Side chain by side chain: a minibinder against DNA primase

A tryptophan at the end of a helix was the landmark of this site on DNA primase from Alphaproteobacteria. Around it lay a threonine, some glutamates, and the small side chains of a neighboring helix.

The target sequence was: MTTETLPFRHIQFTTVNMACRQNLPSLLTAWLPDGRRVGDEWTARNPTRADRRPGSFKINIQTGRWADFATGDKGGDPVSLYAYLNGLSQGQAARELIETWGMDG

The starting design, an 86-residue minibinder, was: HLSRPLRRLRREIRRTAQTILRYLFAREARGAAGGSRRGAELLAEAFRNHNIAMKAFRQAVRGVPGKRRESERYLRRAQRALRRLQ

Predicted structure:
């Protein structure tokens, strides 16, 4: 499979995720300011629920792979994380990351 | 297709986000011990207000009354916190 045969939407997600990964520690600090870096992970409260202490919501700072170990919610990249945190579809999240965070490569 | 006031607001939100990221990148390059506690608190204040401005902006795009002004108000708070870092 080559990138030339993929839909523009797929190429857009790949580009946005790469840009986010290049800025991920800074983005995580901005998106989850009550969290902290623990090794290679950002550990925070999950702001989408009544989470009383950081520890169950973890994001890999290199990839953006994330999970909430209390609920089983998870995703594989920064676009999915932004979508989850903001209640957006992945398409809406990618557009917002481009338009208002400058994550367009 | 956004109205002219909303396009201007989107541009200001983006500029503010990029300023936030620039400060965060500088602090990361120094390491955790290189930044002051006050600087960290001001940056956190900027993040919180920028996030509220973003949420209000989404609602303004959907036509919810008063949300453009709300977004502008919180964006100005974020910008004020960032100016105090300078």
């Amino acid at each position: 499979m080559t990138t030339e045969t993929l839909p523009f939407r797929h190429i857009q997600f790949t580009t946005v995720n790469m840009a986010c990964r290049q800025n991920l520690p800074s983005l995580l600090t901005a998106w989850l300011p009550d969290g902290r870096r623990v090794g290679d992970e950002w550990t925070a409260r999950n702001p989408t629920r009544a989470d009383r202490r950081p520890g169950s919501f973890k994001i890999n700072i290199q990839t953006g792979r994330w999970a909430d170990f209390a609920t089983g919610d998870k995703g594989g990249d920064p676009v999915s994380l932004y979508a989850y945190l903001n209640g957006l579809s992945q398409g809406q999240a990618a557009r917002e990351l481009i338009e208002t965070w400058g994550m367009d490569g | 297709h956004l109205s002219r006031p909303l396009r201007r607001l989107r541009r200001e939100i983006r500029r503010t986000a990029q300023t936030i990221l620039r400060y965060l990148f500088a602090r990361e390059a120094r390491g955790a011990a290189g930044g002051s506690r006050r600087g960290a608190e001001l940056l956190a204040e900027a993040f919180r207000n920028h996030n509220i401005a973003m949420k209000a902006f989404r609602q303004a795009v959907r036509g919810v009354p008063g949300k453009r002004r709300e977004s502008e108000r919180y964006l100005r708070r974020a910008q004020r916190a960032l100016r105090r870092l300078q």

Nothing here was measured in an experiment: the structures and the binding outcomes were all computed.

That tryptophan was W101. At the start, the binder's first helix set R14 against target E99 and T100, A17 against T100 and W101, L21 against W101, and L24 against S26. From its second helix, F47 met target A30, H50 met W101, M54 met E96 and T100, and R58 reached N86 and E96. Each round made a mutation in the best design so far, and mutations always refer to the binder.

We begin with L24H, and the predicted call was no real difference. The leucine had rested against target S26, and the histidine kept that contact while also reaching T29. The position apparently had room for a small polar ring but gained nothing from it, so leucine stayed.

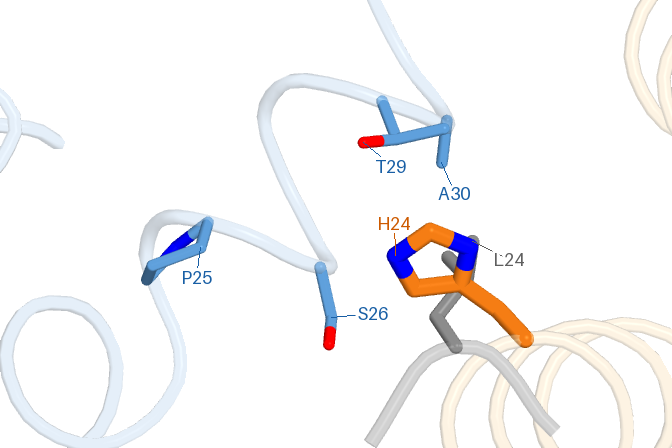
L24H is shown near target P25, S26, T29 and A30, with the old side chain gray, the new one orange and the target's residues blue. Dashes in these pictures mark polar contacts in a single prediction; only those that persist from model to model count as bonds in the text.

As a variant of the best design so far, A17V was predicted to be a far weaker binder. The alanine had nestled against target T100 and W101, whereas valine left no reliable model of the complex. Valine branches right beside the backbone and probably needed more room than was available. Alanine was kept.

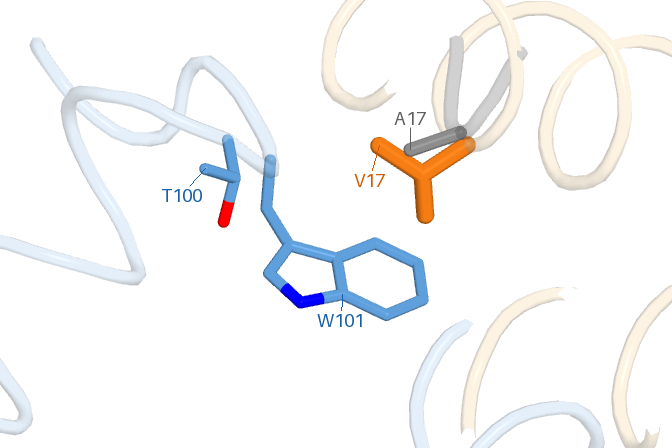
A17V is laid onto the earlier design's pose, beside target T100 and W101.

In round three, the E28Y complex was computed to bind far more tightly. The glutamate, on the first helix, had only grazed target P25 and S26, while the tyrosine lay against both. Binder I20 also gained contact with target W101, and binder L21 with target M103, though binder R58 lost its hydrogen bond to target N86. Aromatic rings often sit well on proline, which may have helped in this setting. E28Y was carried forward.

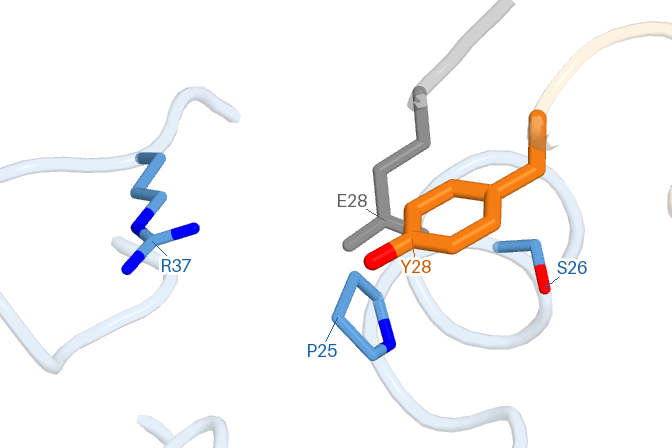
E28Y is shown with target P25, S26 and R37.

The modelled interaction of the Y28L variant lost a great deal of strength. With the ring gone from target P25 and S26, the binder could not be placed with any certainty. Hydrophobic character alone seemed to be no substitute, and tyrosine remained.

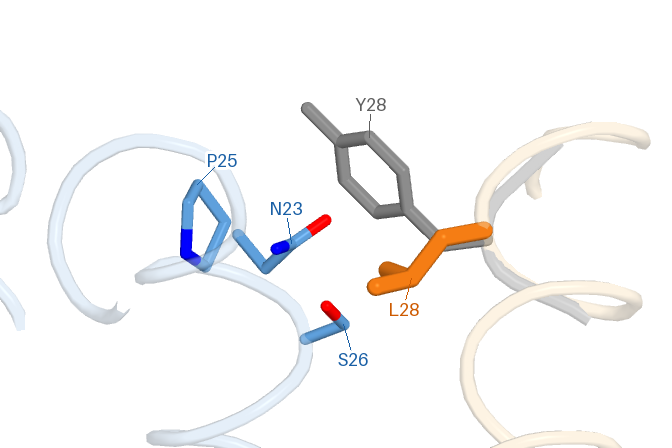
Y28L is laid onto the earlier design's pose, near target N23, P25 and S26.

Next came H50W, on the second helix, and the predicted call was worse. The histidine had leaned on target W101, and the tryptophan touched T100 as well. Contacts shifted along the first helix too: binder R14, L21 and L24 made new ones, but binder I20 lost target W101, L21 lost target M103, and Y28 lost target S26. The bulky ring may have nudged the binder into a poorer fit. Histidine stayed.

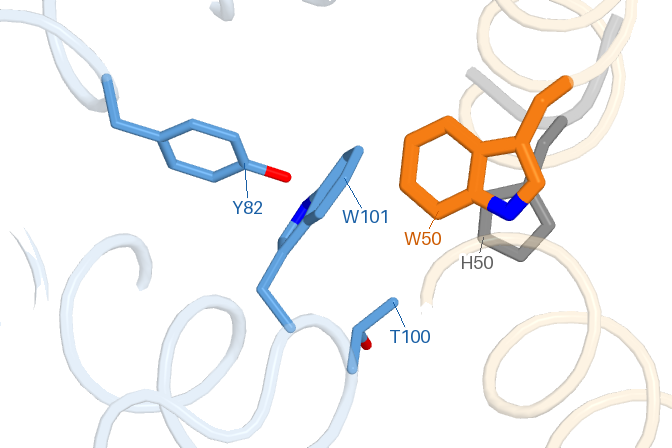
H50W is shown with target Y82, T100 and W101.

As a variant of the best design so far, L24Y was expected to be a much weaker binder. In that design the leucine sat among target S26, L27 and A30, and with tyrosine no dependable binding arrangement emerged. Since histidine had been tolerated here, the likelier problem was the tyrosine's greater length. The mutation was dropped.

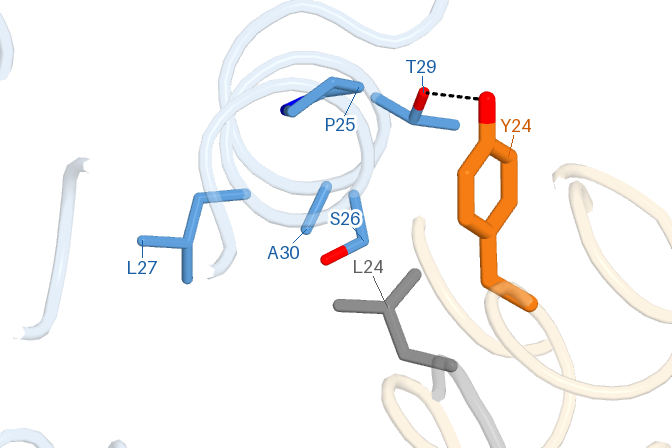
L24Y is shown with target P25, S26, L27, T29 and A30.

In round seven, the Q18N complex was predicted to bind less tightly. The glutamine, on the first helix, had made a hydrogen bond to the backbone of target T100. Asparagine carries the same amide on a chain one carbon shorter, and it scarcely reached that residue. Binder L21 also lost touch with target M103. The bond seemed to need the longer side chain, and glutamine was retained.

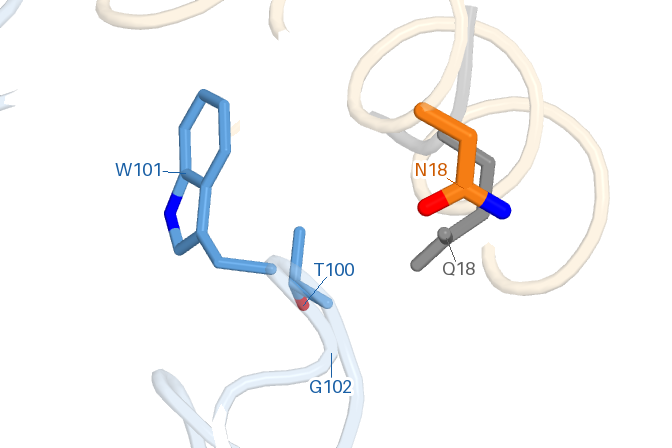
Q18N is shown with target T100, W101 and G102.

The computed interaction of the M54L variant gained strength. Both side chains, on the second helix, lay against target E96, T100 and W101, so the visible changes were elsewhere. Binder R10 gained a salt bridge with target E99, and binder I13 met target T100, while binder A17, I20 and L21 lost contact with target T100, W101 and M103, respectively. Leucine is less flexible than methionine and may have filled the same spot at a lower cost in freedom of motion. M54L joined E28Y in the best design so far.

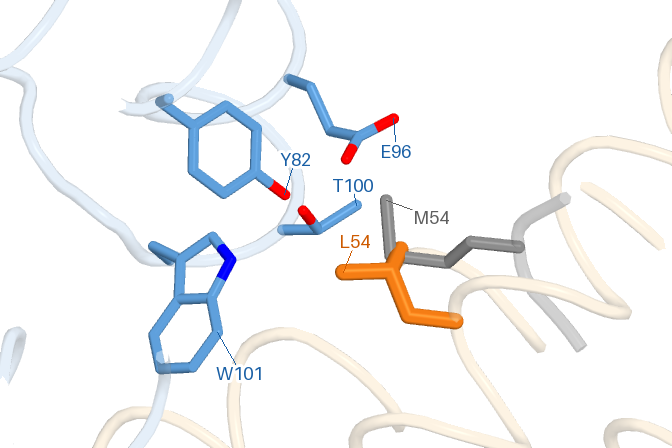
M54L is shown with target Y82, E96, T100 and W101.

For F25I, back on the first helix, the predicted call was far worse. The phenylalanine had been linked to target S26 by a backbone hydrogen bond, and the isoleucine variant gave no trustworthy complex. Such a bond requires no particular side chain, so the contacts explained little. Perhaps branching close to the backbone disturbed the local fit. Phenylalanine stayed.

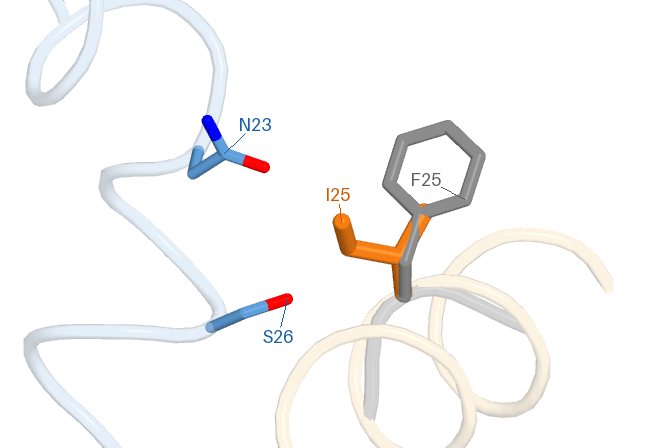
F25I is laid onto the earlier design's pose, beside target N23 and S26.

In round ten, Y28E was predicted to be a stronger binder than the best design so far. The tyrosine by then rested only on target P25, and the glutamate exchanged that contact for a salt bridge with the positively charged target R37. Notice that this undid round three, where tyrosine had been strongly preferred. The only other difference was M54L, which may have seated the binder so that glutamate could reach the arginine. E28 was carried forward with L54.

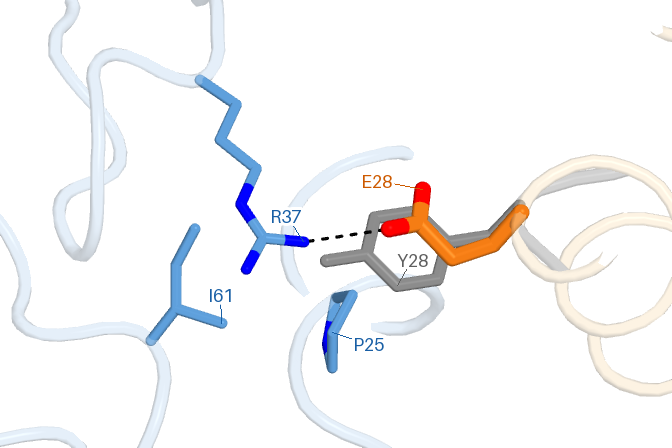
Y28E is shown with target P25, R37 and I61.

The F25H complex was modelled as binding about as tightly as the best design so far. Histidine preserved the backbone hydrogen bond to target S26, which suggested that the greasy character of phenylalanine mattered little here. The design was left unchanged.

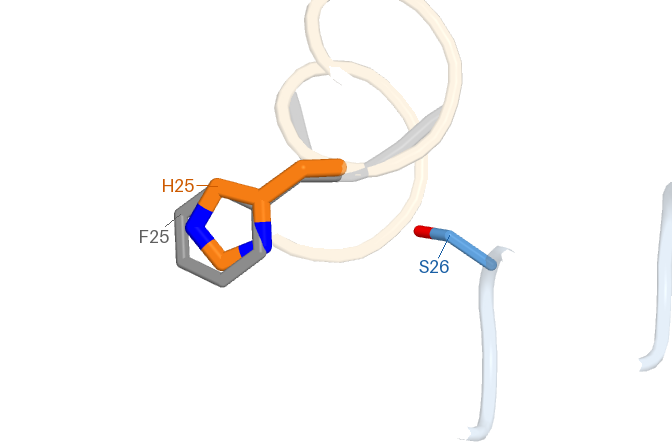
F25H is shown with target S26.

The predicted interaction of the F47S variant gained strength. The phenylalanine, on the second helix, had covered target T29, A30 and P33, and the much smaller serine kept A30 and P33. Binder R14 gained a hydrogen bond to the backbone of target E99, binder A17 regained target T100, and binder L24 met target A30. The contacts that binder R10 and I13 had acquired with M54L disappeared. Removing the ring may have let the helices settle more comfortably, and F47S was kept.

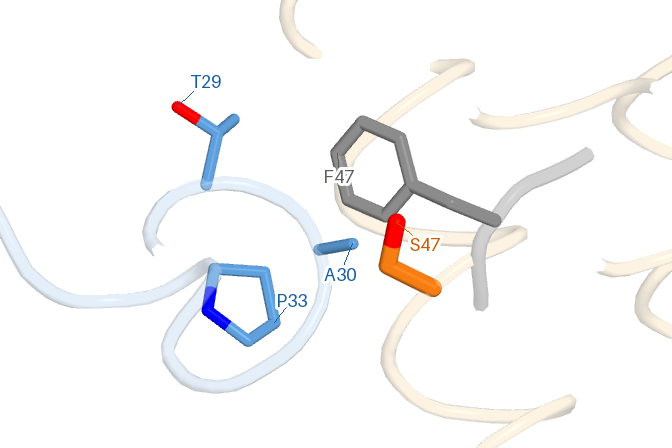
F47S is shown with target T29, A30 and P33.

Round thirteen was H50F, and the computed call was about even. Either ring lay against target W101, and an added backbone hydrogen bond from binder L24 to target S26 brought no clear benefit. Taken with the tryptophan result, this suggested that ring size mattered more than polarity. Histidine remained.

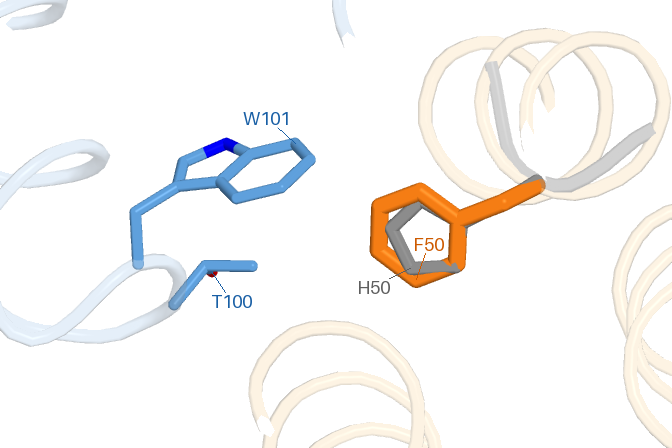
H50F is shown with target T100 and W101.

As a variant of the best design so far, L21F was predicted to be about equally effective. The leucine touched target S26, L27 and W101, and phenylalanine extended that reach to N23 and M103. Binder R14 added a salt bridge with target E99, and binder L24 and F25 added backbone hydrogen bonds to target S26. The contacts did not explain why this broader footprint brought no gain. Leucine stayed.

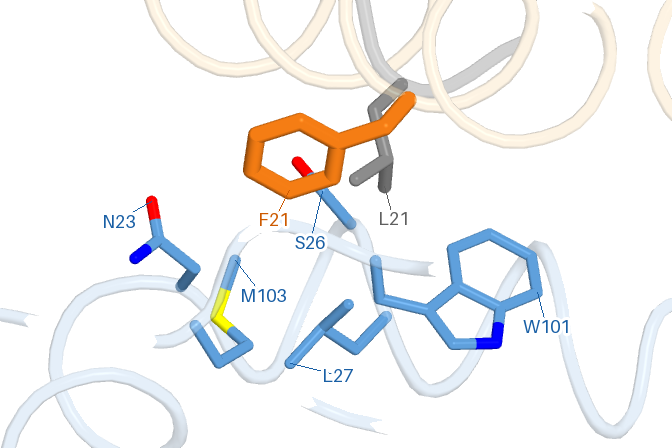
L21F is shown with target N23, S26, L27, W101 and M103.

The A17D complex was expected to bind far less tightly. Where alanine had fitted against target T100 and W101, aspartate yielded no convincing placement of the binder. It would have pushed both extra bulk and a charge into a close, largely nonpolar contact, and either could have been costly. Alanine was retained.

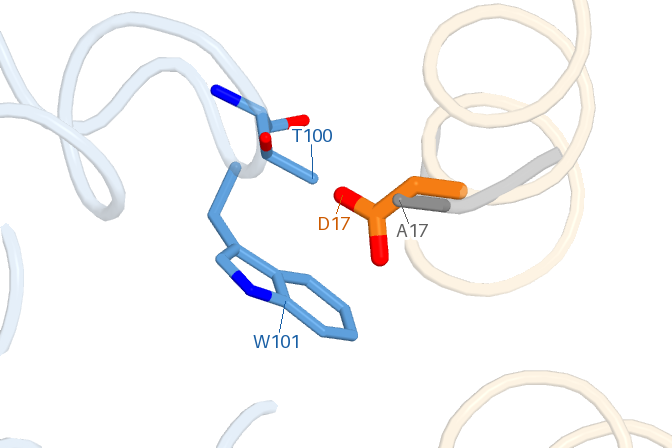
A17D is laid onto the earlier design's pose, beside target T100 and W101.

The modelled interaction of the F25Q variant kept roughly the same strength. In the best design so far, phenylalanine only brushed target N23 and S26. Glutamine made a hydrogen bond to the former and a backbone hydrogen bond to the latter. Binder L24 also bonded to target S26, and binder E28 paired with target R37, but binder L21 came away from target W101. The gains and the loss may have cancelled, and the mutation was not adopted.

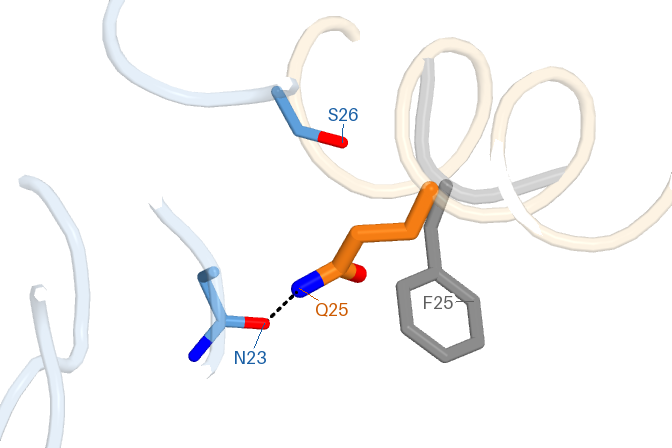
F25Q is shown with target N23 and S26.

For A17Y, the predicted call was far worse. The tyrosine still touched target W101 but lost the alanine's contact with T100. As with valine and aspartate, the simplest reading was that a larger side chain held the binder's helix away from the target. Alanine stayed.

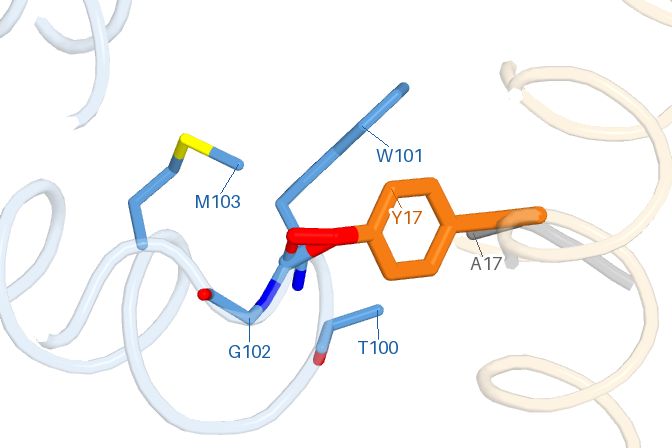
A17Y is shown with target T100, W101, G102 and M103.

The best design overall was therefore the one from round twelve. It differed from the start by F47S+M54L and was predicted to bind far better, with a confidently modelled interface.

Its sequence was: HLSRPLRRLRREIRRTAQTILRYLFAREARGAAGGSRRGAELLAEASRNHNIALKAFRQAVRGVPGKRRESERYLRRAQRALRRLQ

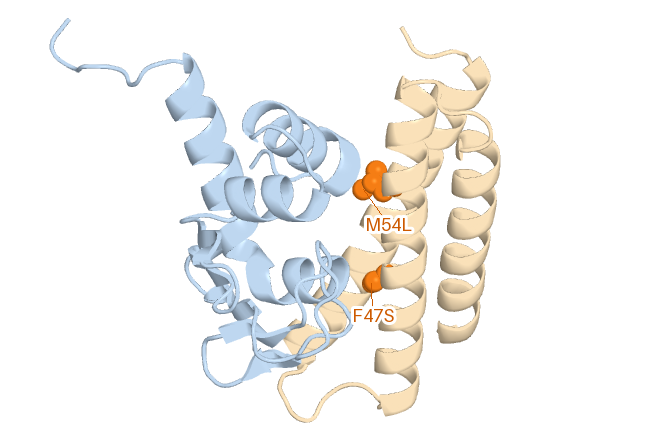
The whole final complex is shown with the target pale blue, the binder pale orange and the side chains changed by F47S+M54L as orange spheres.

So what did this target want from a binder? Around target T100 and W101, the predictions favored a close fit: alanine at binder position 17, leucine or phenylalanine at 21, and a single ring, histidine or phenylalanine, at 50. Nearby, they preferred glutamine to asparagine at 18, and leucine to methionine at 54, against target E96. Along the target stretch from S26 to P33, they favored a medium-sized side chain at binder 24 and serine over phenylalanine at 47.

Polar contacts completed the final model. Binder R14 bonded to the backbone of target E99, binder N51 to the backbone of target A30 and W31, binder R48 paired with target D34, and binder R58 engaged target N86 and E96. These positions were never varied, so their individual worth was untested. The preference at binder 28 depended on context, with tyrosine favored alongside M54 and glutamate alongside L54, while binder 25 accepted phenylalanine, histidine or glutamine.

The predictions argued against anything larger than alanine at binder 17, tyrosine at 24, isoleucine at 25, leucine at 28 and tryptophan at 50. On the whole they favored side chains sized to the space available, and touching more of the target was no guarantee of tighter predicted binding.